The target is the bacterial PRTRC system protein C.

Target sequence: MALQVSGLPRKFEIKVGGTITTVDDPNPSLTPENVRDLLAVTYPEITSGSVQGPEMKKDCVLYKITSVVGVKG

Starting nanobody (numbered sequentially along the chain): QVQLQESGGGTVQPGGSLKLSCSAAPESTGNIAFMGWFRQAPGQEREFVAGILIAKGKTYYADSVKGRFTISRDNAMNAVYLQMNSVKAEDTAVYYCAAITRNIYGGHLSFTNYWGQGTQVTVSS

Here is the predicted structure of the unmutated complex.
């Protein structure tokens, strides 16, 4: 039996100012919620945002981080 | 370039305590977003133990160490400590300090991981 999970990189997708940004995994040993919090230092709109996934893609495991829903200026 | 120096490893009895220290050179700390501890036992993958967001102070722990280990940082934000209490045989491993720097080049956000050389912790009776 071959486990394929360890061979696929994680990717994190966020929406910033109407632009979708995909960020490479900062550290594969961090939980996705740890990654969200690390990214929030740079992208404060995702602070406490929901982490959706994993979504298995052909060449990666994708997580999507939703921003906090609210009125944008 | 971040250079990390670990200390504090050694042999400890089950149920005992040990404190690990890790420092980064002061000139490199401005870009460090996250510091933490990882460990690797022989034949195992390196696993996360504990970490801290340097600016905010928020801490994170692997389930296997919650309630027993505490991570903290010094006031200068250039060192982190791992207080290991109630240690178990399963905690035996090489413990690596890690720092994650946040980098923006050409408008692109990226992260770089820096690792210490590792310090051995052995839990034996």
């Amino acid at each position: 039996m071959a486990l394929q999970v360890s061979g696929l990189p994680r990717k994190f997708e966020i929406k910033v100012g109407g632009t979708i940004t995909t960020v490479d995994d900062p550290n594969p040993s961090l939980t996705p919620e740890n990654v969200r919090d690390l990214l929030a230092v740079t992208y404060p709109e995702i602070t406490s945002g929901s982490v959706q996934g994993p979504e298995m893609k052909k060449d990666c495991v994708l997580y999507k981080i939703t921003s906090v829903v609210g009125v944008k200026g | 370039q971040v250079q990390l120096q670990e200390s504090g490893g050694g042999t400890v009895q089950p149920g005992g305590s040990l404190k690990l220290s890790c420092s980064a050179a002061p000139e490199s700390t401005g870009n460090i977003a996250f510091m933490g501890w990882f460990r690797q036992a022989p034949g195992q993958e390196r696993e996360f133990v504990a970490g801290i967001l340097i600016a905010k102070g928020k801490t994170y722990y692997a389930d296997s160490v919650k309630g027993r280990f505490t991570i903290s940082r010094d006031n200068a934000m250039n060192a982190v400590y791992l207080q290991m209490n109630s240690v178990k045989a399963e905690d035996t491993a090489v413990y690596y300090c890690a720092a994650i720097t946040r980098n923006i080049y050409g408008g692109h956000l990226s992260f770089t991981n820096y690792w210490g050389q590792g310090t051995q912790v052995t839990v034996s009776s």

All structures and binding changes described here are computational predictions rather than experimental observations.

Next to the starting design, the Ala33→Leu/Gly57→Asp/Tyr105→Ile mutant is predicted to bind the target better. In the binder's CDR1, Ala33 only grazes target Leu38, whereas leucine packs against both Leu38 and Val41 on the target's helix. Positions 57 and 105 make no lasting contact before or after. Fuller coverage of this hydrophobic patch is the likeliest explanation, though Leu33 is not tested alone. This mutant becomes the current lead.

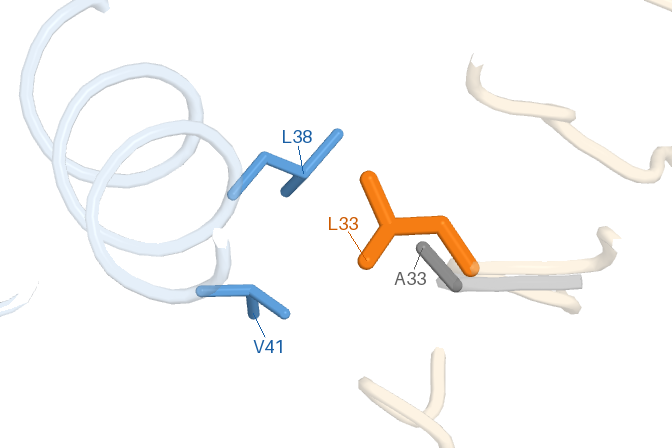
Ala33→Leu beside target Leu38 and Val41, with the old side chain in gray, the new one in orange and target residues in blue. The close-ups each come from a single predicted structure, whose polar contacts are dashed; the discussion ignores those that don't recur across predictions.

Swapping in Tyr60→Phe/Asn113→Gly is expected to leave the nanobody a far weaker binder, with no reliable placement on the target. In the lead, CDR2 Tyr60 hydrogen-bonds to target Asp37, while CDR3 Asn113 hydrogen-bonds to target Asn27 and the backbone of Pro26. Phenylalanine lacks the hydroxyl and glycine has no side chain, so either loss could be responsible. The lead stays.

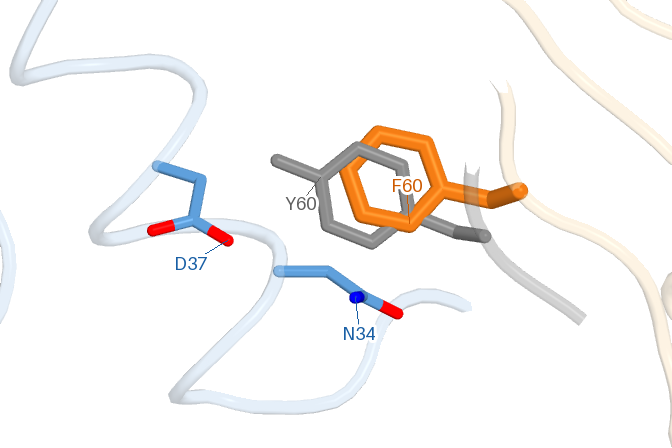
Tyr60→Phe with target Asn34 and Asp37.

Predicted affinity after Phe34→Leu/Leu53→Val/Phe111→Trp is sharply reduced. Binder residue 34 trades target Leu30 for Leu38, and the shorter Val53 only brushes target Asp37 and Val41, where leucine sits snugly. In CDR3, Trp111 keeps phenylalanine's contacts with target Val23, Pro26 and Leu39, adding Leu38 and a hydrogen bond to the Asp24 backbone. Binder Leu109, however, slips off target Thr42. Whatever tryptophan offers seems outweighed by disturbed packing elsewhere.

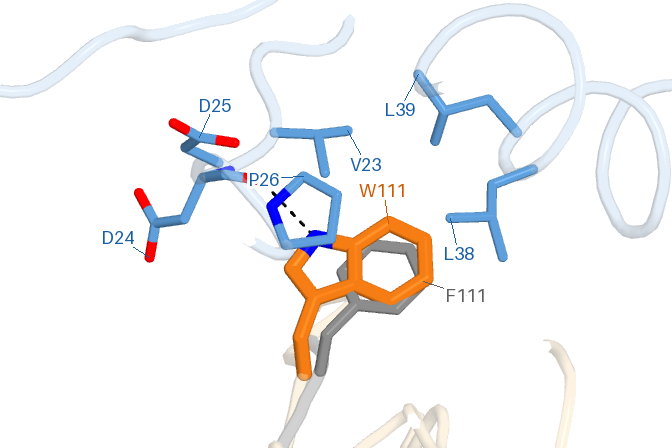
Phe111→Trp among target Val23, Asp24, Asp25, Pro26, Leu38 and Leu39.

If the binder undergoes Arg102→Phe/Asn113→His, its complex is predicted to form much less readily. No dependable pose emerges. CDR3 Arg102 hydrogen-bonds to target Thr42 in the lead, which phenylalanine's side chain cannot do. Histidine can form hydrogen bonds, but its ring may not reproduce the fit of Asn113 against target Pro26 and Asn27.

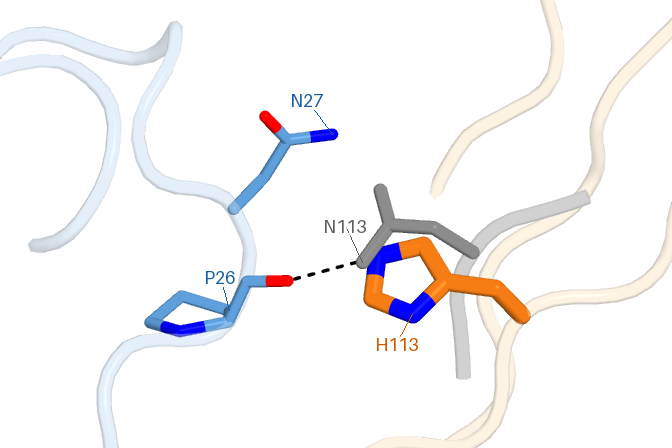
Asn113→His next to target Pro26 and Asn27.

The Phe34→Lys/Leu53→Ala mutant is expected to lose much of its affinity, and its position on the target is uncertain. Binder Phe34 normally rests on target Leu30, and Leu53 on Asp37 and Val41. Lysine brings a charge to a nonpolar contact while alanine shortens the reach toward the helix, both plausible costs.

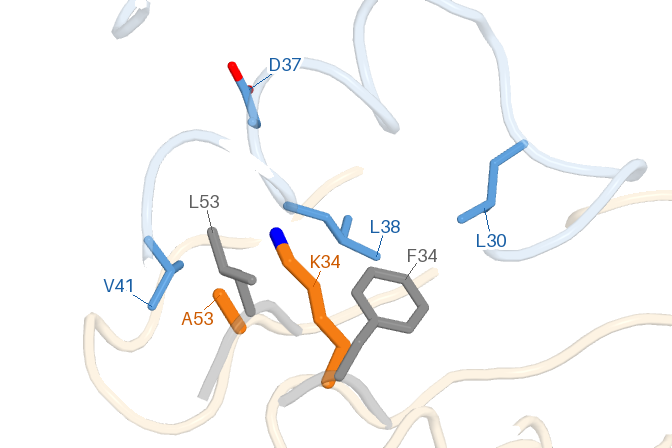
Phe34→Lys/Leu53→Ala overlaid on the lead's pose, with target Leu30, Asp37, Leu38 and Val41.

In predicted binding, Tyr60→Asn/Ile100→Asn/Asn113→His is a large step backward from the current lead, leaving no credible pose. Asn60 is probably too short to replace tyrosine against target Asp37, and Asn100 makes polar a CDR3 side chain that lies against target Asn27 and Leu38. The amide at binder position 113 also goes, so the blame cannot be apportioned.

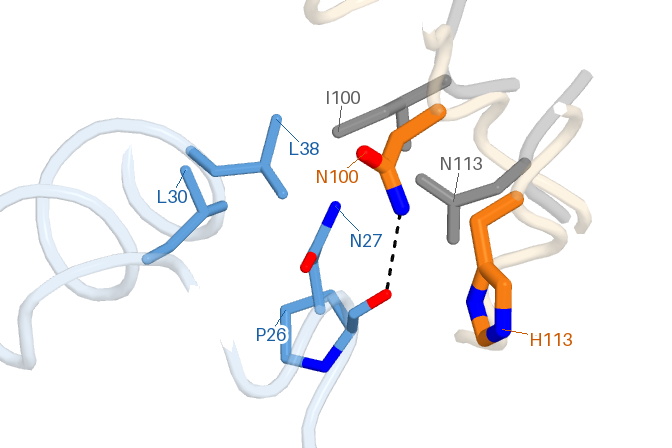
Asn113→His and Ile100→Asn near target Pro26, Asn27, Leu30 and Leu38.

Next to the current lead, the Thr59→Leu/Ser110→Thr mutant binds better in the model. Neither position, in CDR2 and CDR3 respectively, touches the target consistently before or after, and binder Ile100 even loses its contact with target Leu38. The contacts do not explain the gain, although both substitutions adjoin interface residues and might steady them. Both are carried into the new lead.

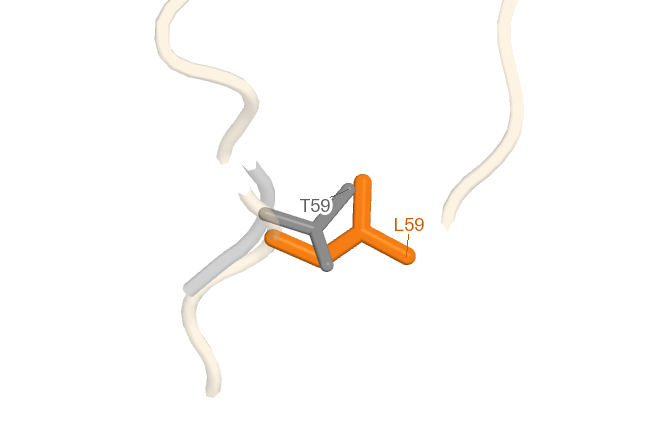
Thr59→Leu, with no target residue close enough to draw.

Introducing Tyr60→His/Leu109→Ile/Phe111→Val is predicted to make a much weaker binder, one the model cannot place with confidence. In the lead, Tyr60 lies against target Asn34 and Asp37, CDR3 Leu109 against Thr42 and Tyr43, and Phe111 against Pro26 and Leu39. Histidine and valine are smaller than what they replace, and isoleucine branches closer to the backbone. Hydrophobic character at 109 and 111 is evidently not enough to rescue this combination.

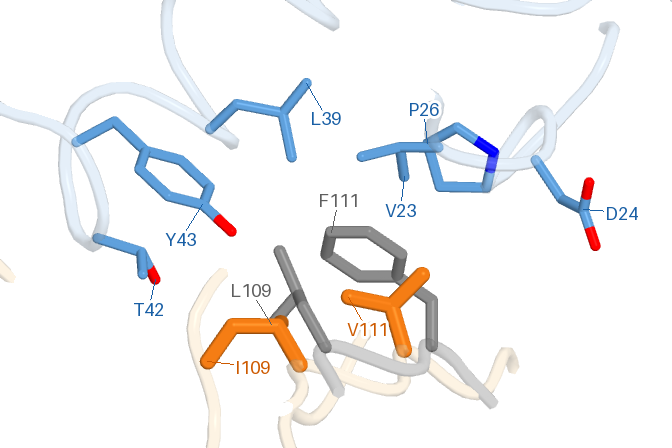
Leu109→Ile and Phe111→Val with target Val23, Asp24, Pro26, Leu39, Thr42 and Tyr43.

Computed affinity after Arg102→Val/Asn113→Ser falls steeply, and the binding pose is unresolved. Valine can supply neither arginine's hydrogen bond to target Thr42 nor, probably, its reach to Val41. Serine remains polar but is shorter than asparagine and may be unable to bridge target Pro26 and Asn27.

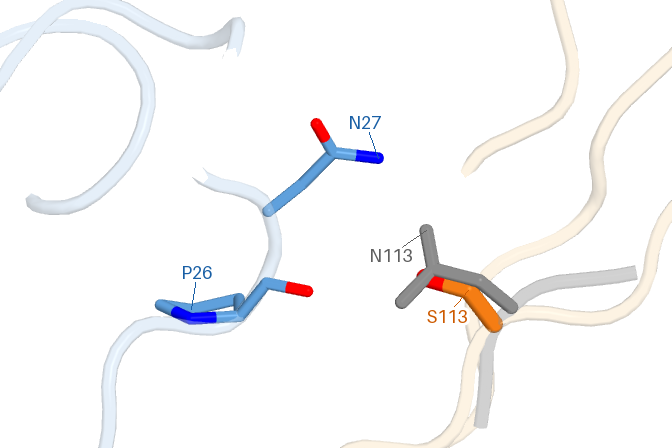
Asn113→Ser beside target Pro26 and Asn27.

With Leu109→Trp/Phe111→Arg, the complex is expected to form far less readily. There is no trustworthy pose to inspect, but tryptophan may crowd the space leucine fills beside target Thr42 and Tyr43. Arginine, meanwhile, would put a charge against target Pro26 and Leu39, a nonpolar surface better suited to phenylalanine's ring.

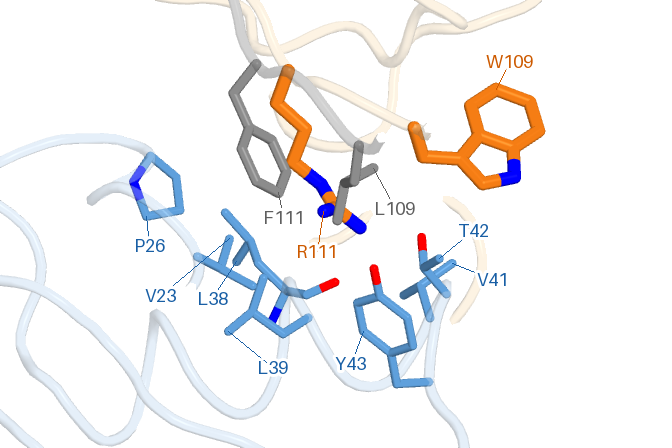
Phe111→Arg and Leu109→Trp overlaid on the lead's pose, with target Val23, Pro26, Leu38, Leu39, Val41, Thr42 and Tyr43.

The Leu53→Ile/Ala55→Tyr/Ile100→Ser mutant is predicted to lose affinity heavily and finds no convincing pose. In the lead's CDR2, Leu53 fits against target Asp37, Leu38 and Val41, and Ala55 also meets Val41. Altered branching and a bulky tyrosine could spoil that close fit, while Ser100 gives up much of the side chain that covers target Asn27.

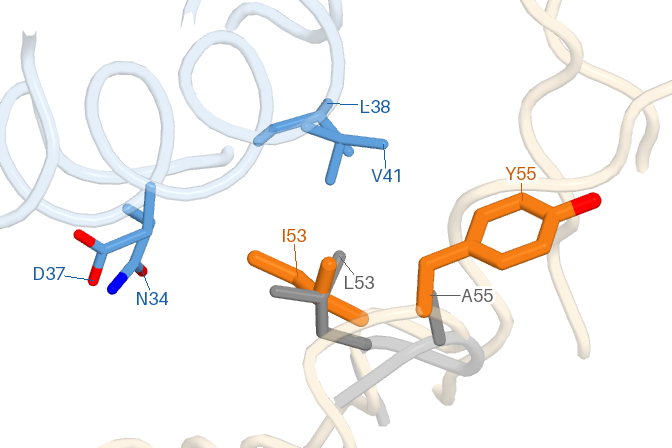
Leu53→Ile and Ala55→Tyr facing target Asn34, Asp37, Leu38 and Val41.

For modelled binding, Leu53→Ala/Ile104→Phe is a major setback relative to the current lead. Ala53 loses target Asp37 and Val41 and scarcely reaches Leu38. In CDR3, Phe104 makes only a glancing contact with target Thr42, where isoleucine has no steady one. Binder Leu109 leaves Thr42, and Lys58 comes near the like-charged target Arg36. This suggests that leucine at 53 helps seat the binder on the helix, though Phe104 may contribute to the loss.

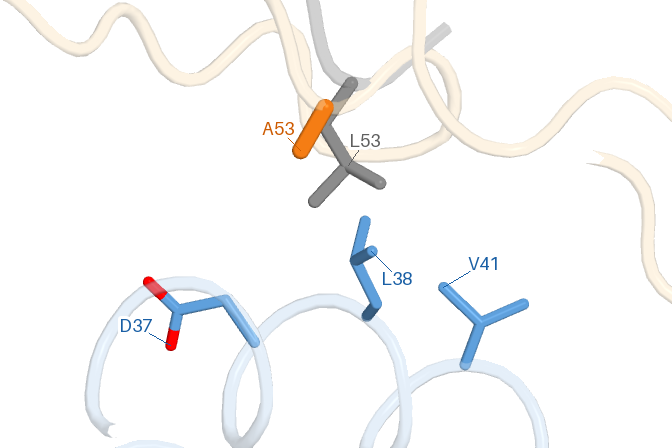
Leu53→Ala opposite target Asp37, Leu38 and Val41.

Compared with the current lead, the Tyr60→Lys/Leu109→Glu mutant is predicted to bind far worse. Lys60 forms a salt bridge with target Asp37 but loses tyrosine's contact with Asn34. Glu109 hydrogen-bonds to target Thr42 but leaves Tyr43. Binder Leu33 and Leu53 also come away from target Val41. The new polar interactions apparently fail to repay the lost packing and the cost of stripping water from charged groups.

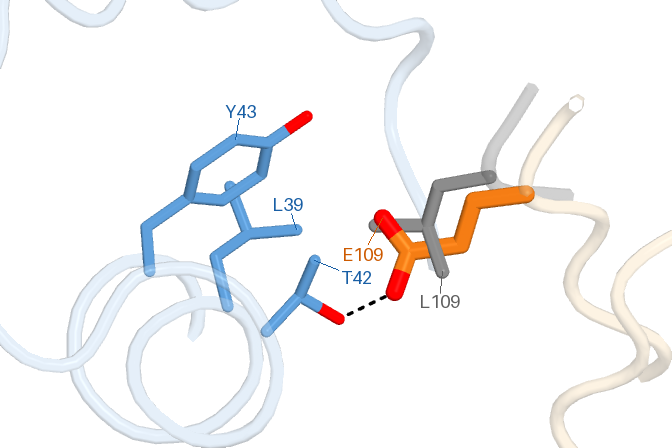
Leu109→Glu with target Leu39, Thr42 and Tyr43.

Swapping in Thr29→Ile/Met35→Ile is expected to give a stronger binder. Both positions lie in CDR1 and have no persistent target contact with either side chain, so the contacts offer no explanation. An indirect effect on the loop carrying binder Leu33 and Phe34 is conceivable. This mutant takes over as the current lead.

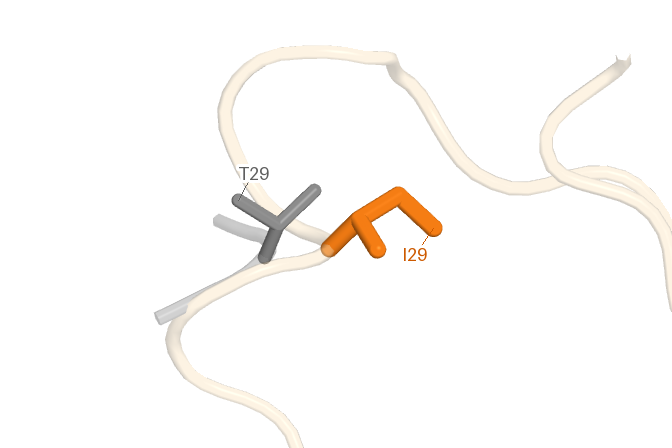
Thr29→Ile, with no target residue near enough to show.

Predicted affinity after Phe34→Arg/Leu109→Ile/Asn113→Thr is greatly reduced, with no well-defined complex. Binder Phe34 spans target Leu30 and Leu38 in the lead, an unfavorable setting for arginine's charge. Ile109 changes the shape presented to target Thr42 and Tyr43, and Thr113 lacks the amide that engages Pro26 and Asn27. Any of these could account for the result.

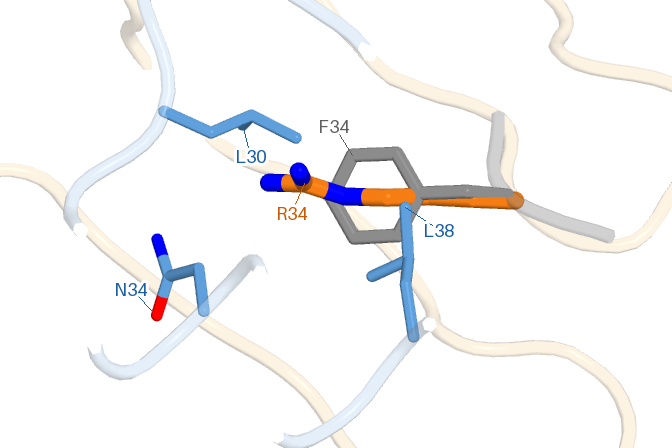
Phe34→Arg overlaid on the lead's pose, with target Leu30, Asn34 and Leu38.

If the binder undergoes Asn31→Ser/Ile54→Lys/Asn103→His, its complex is predicted to form about as readily. These positions, in CDR1, CDR2 and CDR3 respectively, make no sustained target contact before or after, which probably explains their tolerance. The substitutions are not carried forward.

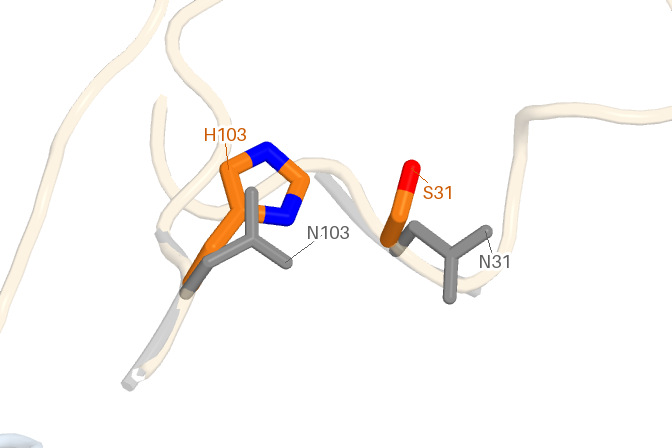
Asn31→Ser and Asn103→His, with no target residue close enough to draw.

The best design overall therefore carries Thr29→Ile/Ala33→Leu/Met35→Ile/Gly57→Asp/Thr59→Leu/Tyr105→Ile/Ser110→Thr. It is predicted to bind far better than the starting nanobody, through a confidently modelled interface.

Final sequence: QVQLQESGGGTVQPGGSLKLSCSAAPESIGNILFIGWFRQAPGQEREFVAGILIAKDKLYYADSVKGRFTISRDNAMNAVYLQMNSVKAEDTAVYYCAAITRNIIGGHLTFTNYWGQGTQVTVSS

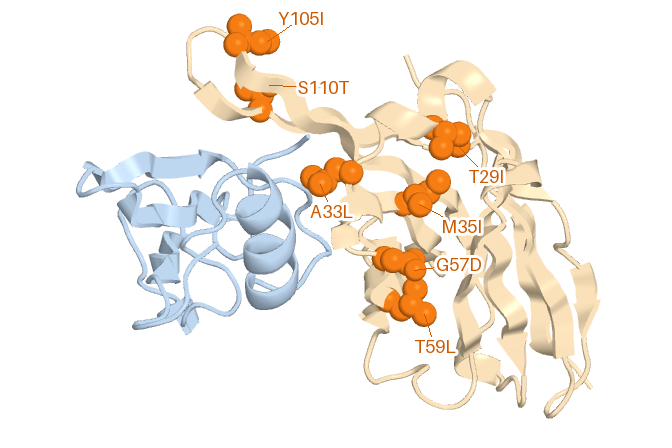
The whole final complex, with the target in pale blue, the binder in pale orange and side chains that differ from the start as orange spheres.

The predictions favor a binder that covers the target's helix and neighboring loops with closely fitted hydrophobic side chains. That means leucines at binder positions 33 and 53 over target Leu38 and Val41, Phe34 across Leu30 and Leu38, Leu109 against Thr42 and Tyr43, and Phe111 over Val23, Pro26 and Leu39. Binder Ile100 and framework Phe38 and Phe48 cover the target loop from Asn27 to Leu30.

The favored polar anchors are binder Tyr60 and Lys58 at target Asp37, Arg102 at Thr42, and Asn113 at Asn27 and the Pro26 backbone. Because substitutions always come in groups, the individual importance of these residues remains an inference. Still, the predictions argue against shrinking Leu53, placing charges at 34, 109 or 111, or replacing Tyr60 or Asn113, even with similar residues. Every predicted gain comes from a mutant that keeps the established side chains of the interface and changes only positions with little or no prior contact.